Mutating an antibody Fv against ribosomal protein bS20

Target, small ribosomal subunit protein bS20 from Bacillota: MANIKSQKKRILTNAKSNDINTARRTRVKNLTKEFMTFIEAKDIAGAEAKLPELVSELMSSDIMHKKSSSRKIAYASRLLDELKKQA

Starting Fv: VH: EVQLVESGGGLVQPGGSLRLSCAASGFTYKHPRDHWVRQAPGKGLEWVAYIHWLLGSASYADSVKGRFTISADTSKNTAYLQMNSLRAEDTAVYYCARDDQDFNPFIVDGGKEGADYWGQGTLVTVSS VL: DIQMTQSPSSLSASVGDRVTITCRASQSIDYQLAWYQQKPGKAPKLLIYSVDDLESGVPSRFSGSRSGTDFTLTISSLQPEDFATYYCQQDLSTPPTFGQGTKVEIK

This is the structural model for those sequences.
């Protein structure tokens, strides 16, 4: 009986945490799509403006595998550098 | 089946030119990057160039800049290495290799760096 | 350019030995490190990517690790088919440089 209140608080906290993580995943997906759209359109200024937002979200260890996010950051940075070289 | 096949190697005089081809088949890679890597007889691996198929952008080792040009023909699924002003030190086996630059940060195995497919190699000999 | 310094350049070992090969990067390369195996007359073969992830079909006796900018390939019990030359490669920045290689020979 002493742990019933603690269990209810933990359940509510877990539900809120899951909602936040879902929003973060959606934001990463949207930022990735927006960045790639700028890259494919060869829009350097748009890609430059978007990359810091994308990198910031990818650096969050709470919602992603570190090695996978590190690979994505390196890839995104490389794409922008290569696009600038073409210009 | 998935494979890379090089062709175009041979014997050439110093100052001459060759064009190597790397024909790809069976790949489902979303953002392929093709490399040329060479190996002089008895020596280690030396990266030469790559091309990102998404942008058509290329990068070169300092040792070949201005002499070599990498390109891709999407209609033939083939990458090329045009080698001009060849020197004796360009003598090597030339490998093409491919990786996929499409990474998914939400899964454990959401992509990998490293060229997981290689051709058989084609020998280029630059000699008088 | 990021330099990859590989050691030793060669080693002799017996079947069953534990073999360790190291690469040192001249600066941080995060997780962007791969290991390749090459047998005479053959193309290189990807063994390990992202420091410690085994490529499909690679035996579990192979493993990778990192300490700072020092990277290690370990073969826990050397087999006859493991006599080859091994290369590390970084792919954080262009040019994606190779180490100079380590030849593993039978003793």
């Amino acid at each position: 009986m002493a742990n019933i209140k603690s269990q209810k608080k933990r359940i509510l906290t877990n539900a809120k945490s899951n909602d936040i993580n879902t929003a973060r995943r959606t934001r990463v997906k949207n930022l990735t799509k927006e960045f790639m759209t700028f890259i494919e359109a060869k829009d350097i200024a748009g890609a430059e403006a978007k990359l810091p937002e994308l990198v910031s979200e990818l650096m969050s260890s709470d919602i992603m595998h570190k090695k996978s996010s590190s690979r994505k950051i390196a890839y995104a940075s490389r794409l922008l550098d290569e696009l600038k070289k073409q210009a | 089946e998935v494979q890379l096949v090089e062709s175009g190697g041979g014997l050439v005089q110093p100052g001459g030119s060759l064009r190597l081809s790397c024909a790809a088949s069976g790949f489902t890679y979303k953002h392929p990057r093709d490399h040329w890597v060479r190996q002089a007889p008895g020596k280690g691996l030396e990266w030469v160039a790559y091309i990102h198929w998404l942008l058509g952008s290329a990068s070169y080792a300092d040792s070949v800049k201005g002499r070599f040009t990498i390109s891709a023909d999407t209609s033939k699924n083939t990458a090329y290495l045009q080698m001009n002003s060849l020197r004796a030190e360009d003598t090597a086996v030339y490998y093409c290799a491919r990786d996929d630059q499409d990474f998914n940060p939400f899964i454990v195995d959401g992509g990998k760096e490293g060229a997981d497919y290689w051709g058989q190699g084609t020998l280029v000999t630059v000699s008088s | 350019d990021i330099q990859m310094t590989q050691s030793p350049s060669s080693l002799s070992a017996s079947v069953g030995d534990r073999v360790t090969i190291t690469c040192r990067a001249s600066q941080s390369i995060d997780y962007q490190l791969a290991w390749y195996q090459q047998k005479p007359g053959k193309a290189p073969k990807l063994l390990i990517y992202s420091v410690d992830d085994l490529e499909s079909g690679v035996p579990s006796r192979f493993s990778g690790s990192r300490s700072g900018t020092d990277f290690t390939l370990t073969i826990s019990s050397l087999q006859p088919e493991d006599f080859a030359t091994y290369y590390c490669q970084q792919d954080l920045s262009t040019p994606p440089t190779f180490g100079q290689g380590t030849k593993v020979e039978i003793k």

The site was largely helical. The Fv's VL and part of its CDR-H3 faced a basic stretch of the target containing Lys67, Arg71 and Arg78, while CDR-H2 lay against target Leu79, Glu82 and Leu83. Residues are numbered sequentially along each chain, with no antibody scheme applied. All structures and outcomes here came from computer prediction, and real binding may differ.

Step 1. Glutamate in place of VL Ser50 was expected to reduce affinity. The serine had rested against target Lys67 and hydrogen-bonded to Arg71, whereas the variant could not be placed reliably. An acid might seem suited to these basic partners, but it may have been too bulky, or too near VL Asp52 and Asp53.

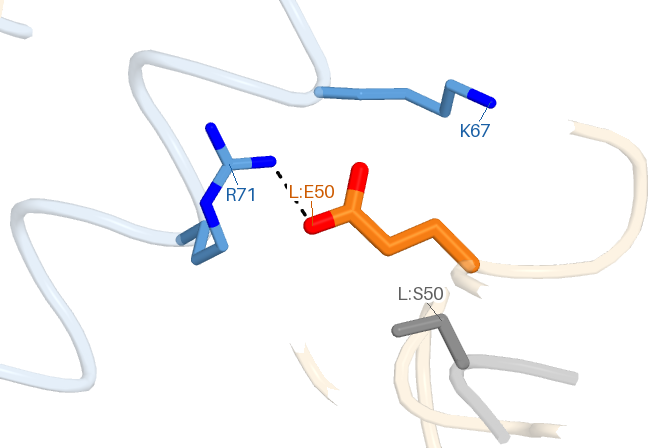
Glutamate in place of VL Ser50 near target Lys67 and Arg71, with the old side chain gray, the new one orange and target residues blue. These views use one predicted model apiece and draw its polar contacts as dashes; only those that persist from model to model count as bonds in the text.

Step 2. Lysine in place of VH Arg33, together with serine in place of VH Phe106, was predicted to reduce affinity. Arg33 had sat near the like charge of target Arg78, and Phe106 had covered target Arg25, Val28 and Lys29. The binding mode became uncertain, and neither mutation could be singled out.

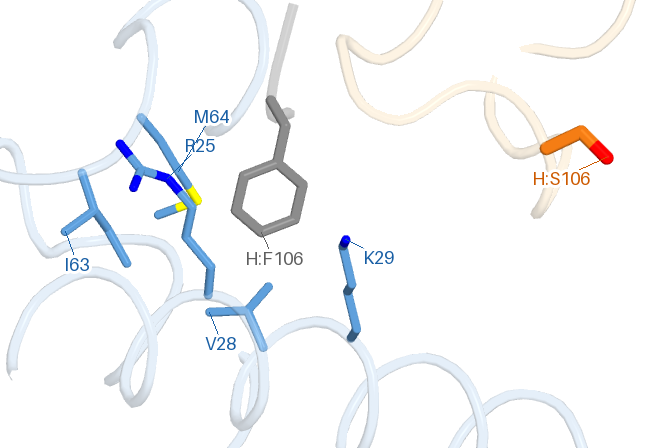
Serine in place of VH Phe106, overlaid on the earlier pose, with target Arg25, Val28, Lys29, Ile63 and Met64.

Step 3. Phenylalanine in place of VH Gly111 was expected to enhance affinity, and this variant became the working design. The backbone hydrogen bond to target Arg71 survived, and the new ring lay against target Tyr75. Burying aromatic surface where there had been no side chain probably outweighed the losses elsewhere, including the hydrogen bond from VH His31 to that tyrosine.

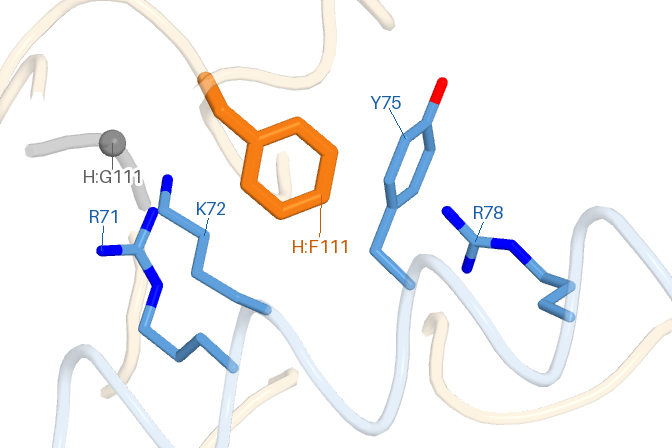
Phenylalanine in place of VH Gly111, with target Arg71, Lys72, Tyr75 and Arg78.

Step 4. With serine in place of VH Leu55 and glutamine in place of VH Phe103, affinity was expected to fall sharply. Leu55 had touched target Glu82, and Phe103 had nestled among target Thr32, Met36, Leu54, Lys72, Tyr75 and Ala76. No dependable pose emerged. Removing two hydrophobic side chains was a plausible cause, though their shares were unknown.

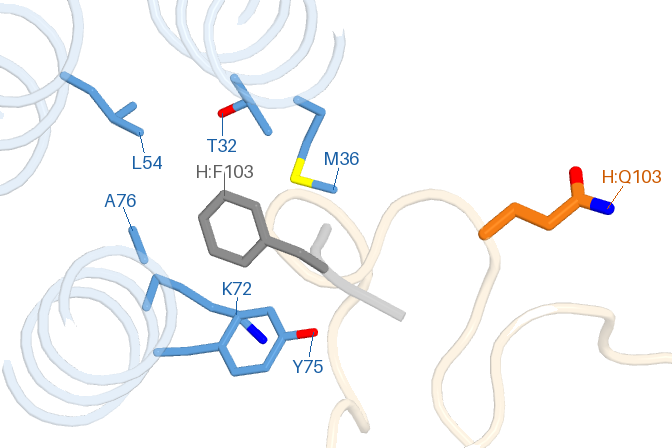
Glutamine in place of VH Phe103, overlaid on the earlier pose, with target Thr32, Met36, Leu54, Lys72, Tyr75 and Ala76.

Step 5. Tyrosine in place of VH Lys112 was predicted to reduce affinity greatly. The lysine had only grazed target Arg71, yet the variant had no well-defined position on the target. The contacts did not explain so large an effect.

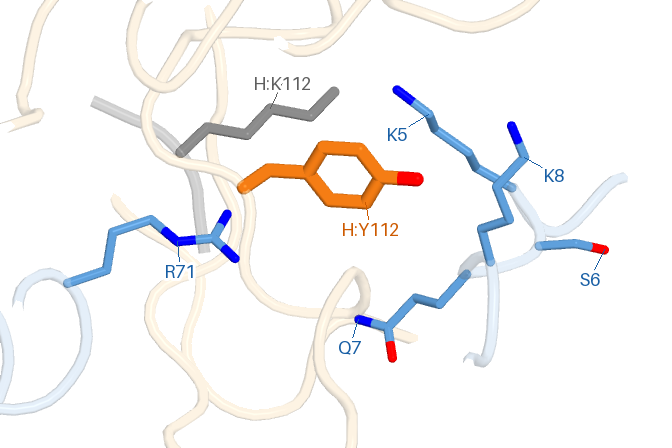
Tyrosine in place of VH Lys112, with target Lys5, Ser6, Gln7, Lys8 and Arg71.

Step 6. Aspartate in place of VL Ser50 and glycine in place of VL Asp91 were together expected to reduce affinity. Position 50 lost its hydrogen bonds to target Lys67 and Arg71, while position 91 lost its salt bridge and backbone hydrogen bond to target Arg78. Either loss could have mattered, and the working design kept both original residues.

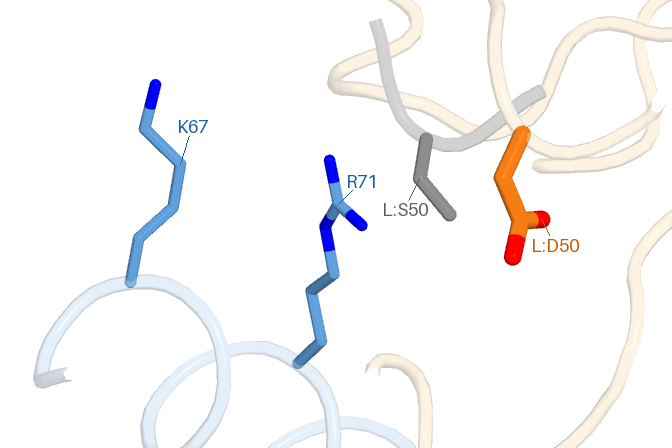
Aspartate in place of VL Ser50, with target Lys67 and Arg71.

Step 7. Tyrosine in place of VH Leu55 brought a large drop in expected affinity. The leucine had leaned on target Glu82, but the model could not settle on a complex for the variant. A rigid ring with a polar tip perhaps fitted this spot poorly.

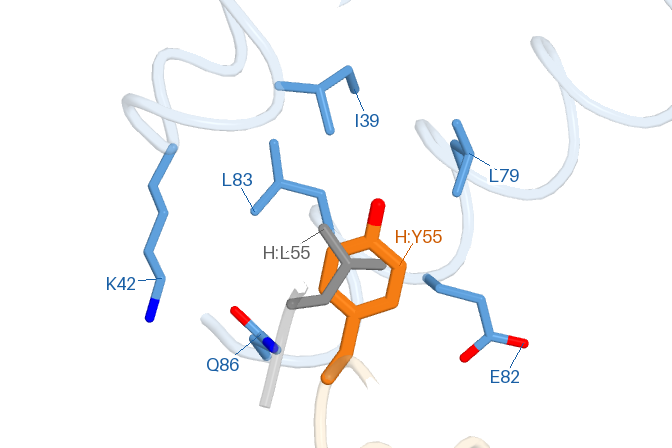
Tyrosine in place of VH Leu55, with target Ile39, Lys42, Leu79, Glu82, Leu83 and Gln86.

Step 8. Glutamine in place of VH Phe106 left predicted affinity about the same and was not kept. The ring had spanned target Arg25, Val28, Lys29, Ile63 and Met64, while glutamine met only Lys29. This broad contact apparently contributed less than its extent suggested.

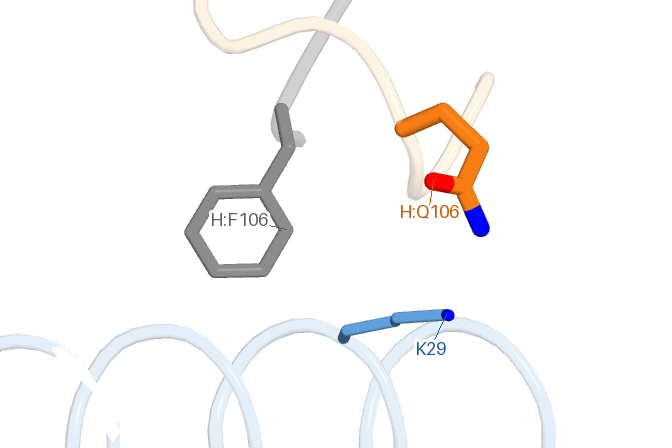
Glutamine in place of VH Phe106 beside target Lys29, with the earlier binder overlaid on the new pose.

Step 9. Glutamine in place of VH Leu55 was expected to reduce affinity. It gave up the packing against target Glu82 and merely brushed Ile39 and Lys42, and VH Ser59 lost its hydrogen bond to target Lys85. Taken with the tyrosine result, this suggested a preference for a medium-sized, nonpolar side chain.

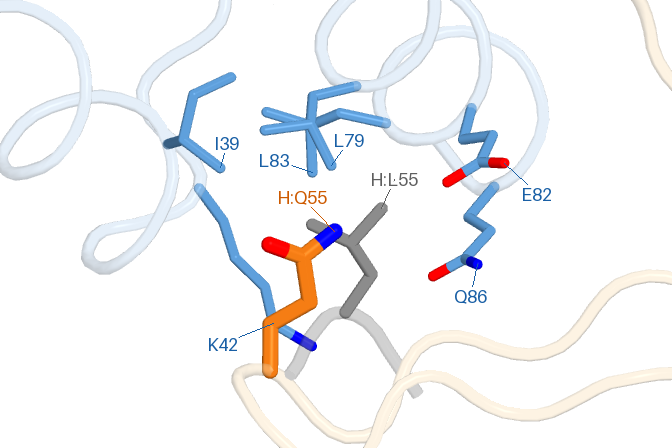
Glutamine in place of VH Leu55, with target Ile39, Lys42, Leu79, Glu82, Leu83 and Gln86.

Step 10. Tryptophan in place of VH Tyr50 and tyrosine in place of VH Ser57 made little difference to expected affinity. Both positions stayed against target Glu82 but stopped hydrogen-bonding to it. Tyr57 also bonded to the backbone of target Ile39 and reached Lys42, Leu83 and Gln86. Gains and losses may have cancelled, and the pair was set aside.

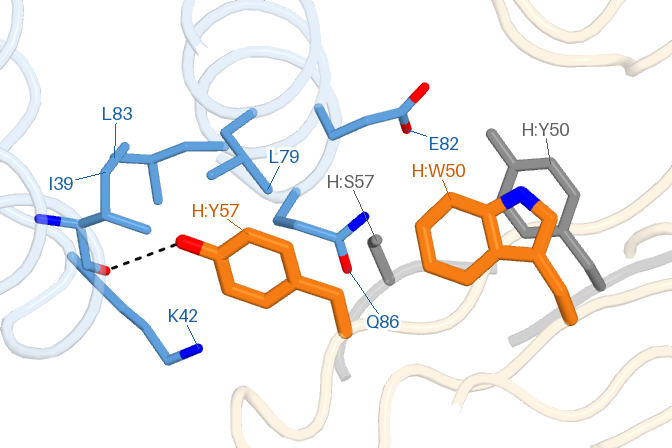
Tryptophan in place of VH Tyr50 and tyrosine in place of VH Ser57, with target Ile39, Lys42, Leu79, Glu82, Leu83 and Gln86.

Step 11. Tyrosine in place of both VH Asn104 and VL Thr94 was predicted to reduce affinity. Position 104 traded a backbone hydrogen bond to target Lys72 for packing against Met36, while position 94 stayed at the fringe of the interface. The trade may have been a poor one, but the two mutations were not tested separately.

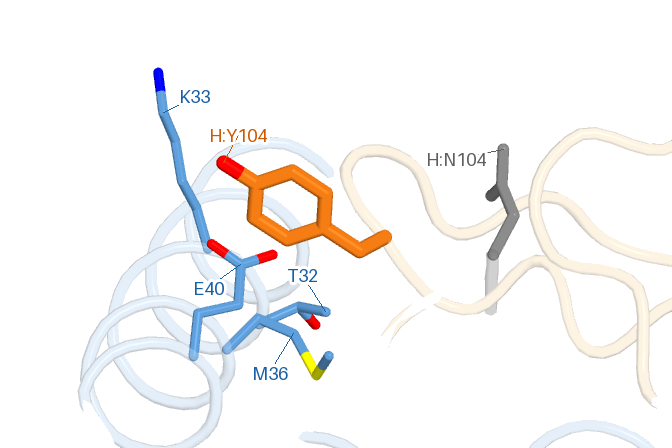
Tyrosine in place of VH Asn104, with target Thr32, Lys33, Met36 and Glu40 and the earlier binder overlaid on the new pose.

Step 12. With leucine in place of VH Phe106, affinity was expected to hold steady. Of the ring's partners on the target, only Arg25 remained. As with glutamine, a smaller footprint carried no clear cost or benefit, and phenylalanine stayed.

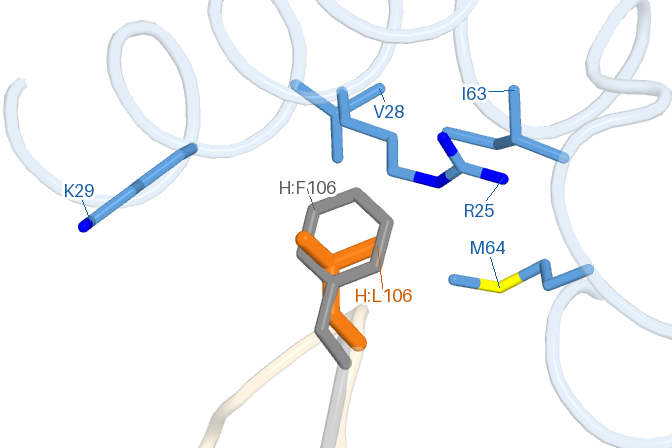
Leucine in place of VH Phe106, with target Arg25, Val28, Lys29, Ile63 and Met64.

Step 13. Arginine in place of VH His52 was expected to enhance affinity and joined Phe111 in the working design. It preserved the histidine's packing against target Leu79 and added a salt bridge to Glu82. VH Tyr50 gained a hydrogen bond to target Arg78 as VH Gln101 lost one. A long side chain ending in a positive charge seemed to suit a hydrophobic residue beside an acid, despite the like charge of Arg78 nearby.

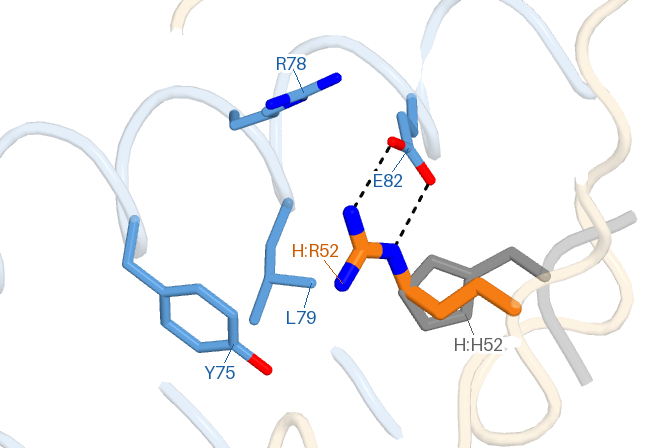
Arginine in place of VH His52, with target Tyr75, Arg78, Leu79 and Glu82.

Step 14. Threonine in place of VH Val108 was predicted to be neutral and was not adopted. Valine had skimmed target Arg71, and threonine skimmed Ser68 and Lys72. A swap between residues of similar size probably mattered little at such a peripheral position.

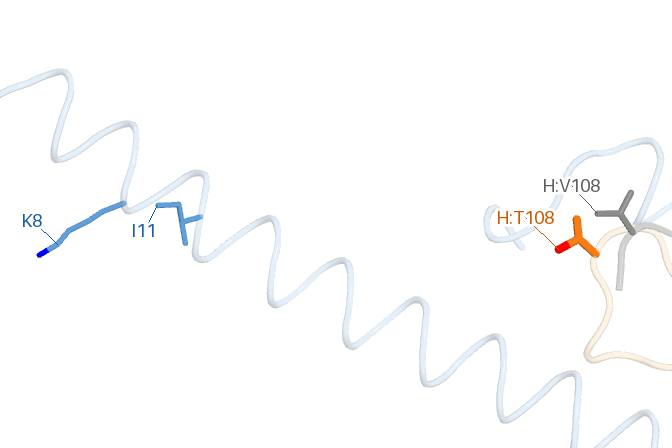
Threonine in place of VH Val108, with target Lys8 and Ile11.

Step 15. Asparagine in place of VL Tyr31 lowered the expected affinity. The ring had lain across target Lys67, Ser70 and Arg71, but the shorter amide reached only Lys67. Hydrogen bonds from VH Tyr50 and VL Thr94 to target Arg78 also disappeared. A new salt bridge between VL Asp53 and target Arg71 apparently did not compensate.

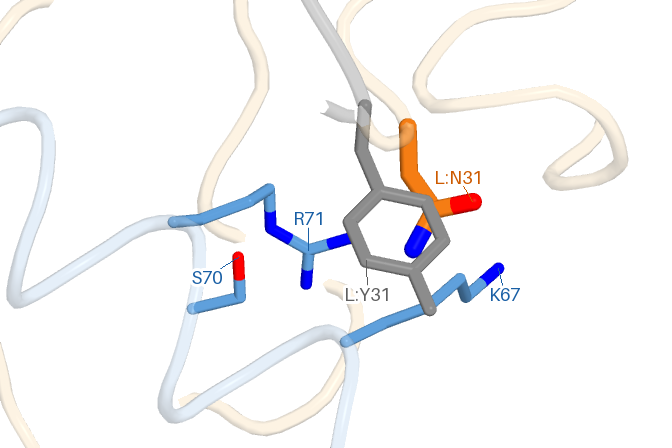
Asparagine in place of VL Tyr31, with target Lys67, Ser70 and Arg71.

Step 16. Proline in place of VL Thr94 was expected to leave affinity essentially unchanged, so threonine remained. A hydrogen bond to target Arg78 gave way to packing, and VH Tyr50 also lost its bond to that residue. VH Arg33 and Arg52 were no longer close to Arg78, so reduced repulsion may have balanced the losses.

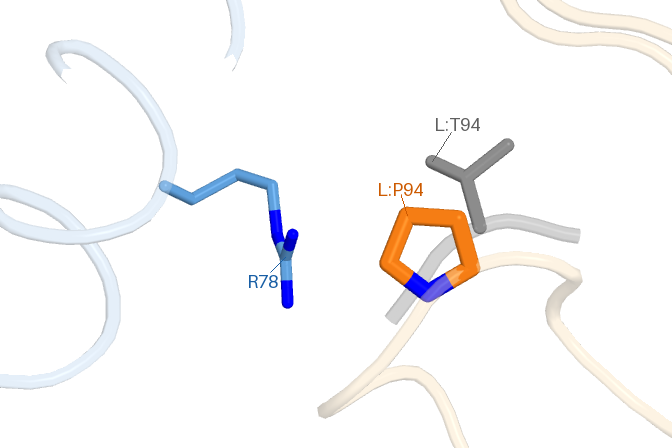
Proline in place of VL Thr94, with target Arg78.

Step 17. Aspartate in place of VH Gly110, with tyrosine in place of VL Leu92, was expected to enhance affinity, and both were kept. Position 110 made no lasting contact with the target before or after. Position 92 went from a backbone hydrogen bond with target Arg78 to only a faint touch. The contacts did not account for the gain, and neither mutation could be credited alone.

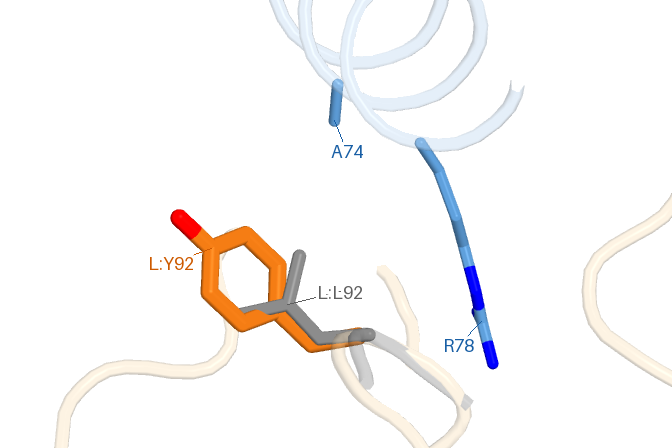
Tyrosine in place of VL Leu92, with target Ala74 and Arg78.

The best design overall carried VH Arg52, Asp110 and Phe111 and VL Tyr92. Its interface was modelled with confidence, and its predicted affinity was far above that of the starting Fv.

Final Fv: VH: EVQLVESGGGLVQPGGSLRLSCAASGFTYKHPRDHWVRQAPGKGLEWVAYIRWLLGSASYADSVKGRFTISADTSKNTAYLQMNSLRAEDTAVYYCARDDQDFNPFIVDDFKEGADYWGQGTLVTVSS VL: DIQMTQSPSSLSASVGDRVTITCRASQSIDYQLAWYQQKPGKAPKLLIYSVDDLESGVPSRFSGSRSGTDFTLTISSLQPEDFATYYCQQDYSTPPTFGQGTKVEIK

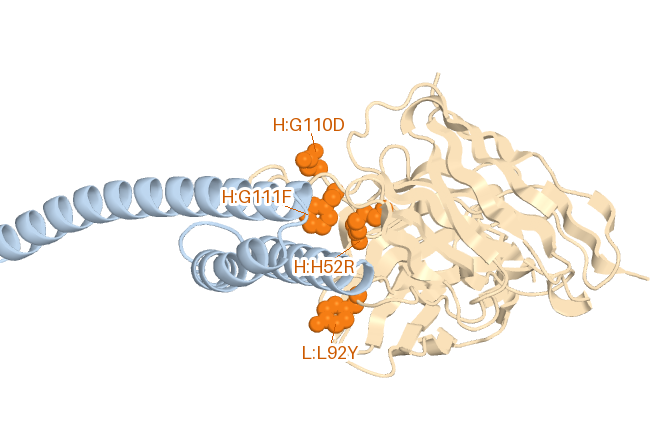
The final complex, with the target pale blue, the Fv pale orange and side chains that differ from the start as orange spheres.

Against this target, the predictions favored an aromatic ring at VH 111 to cover target Tyr75, and arginine at VH 52 to lie on target Leu79 and pair with Glu82. They also favored leucine at VH 55, and tyrosine at VL 31 and a small, neutral serine at VL 50 against target Lys67 and Arg71. VH Phe103 near target Met36 and Tyr75, and VL Asp91 opposite target Arg78, looked worth keeping, although each was changed only alongside another residue. Salt bridges from VL Asp52 and Asp53 to target Lys67, and from VH Glu113 to target Arg71, were present in both the starting and final models but went untested. VH 106, VH 108 and VL 94 tolerated some substitution.

The predictions argued against an acid at VL 50 despite its basic surroundings, glutamine or tyrosine at VH 55, asparagine at VL 31, and tyrosine at VH 112.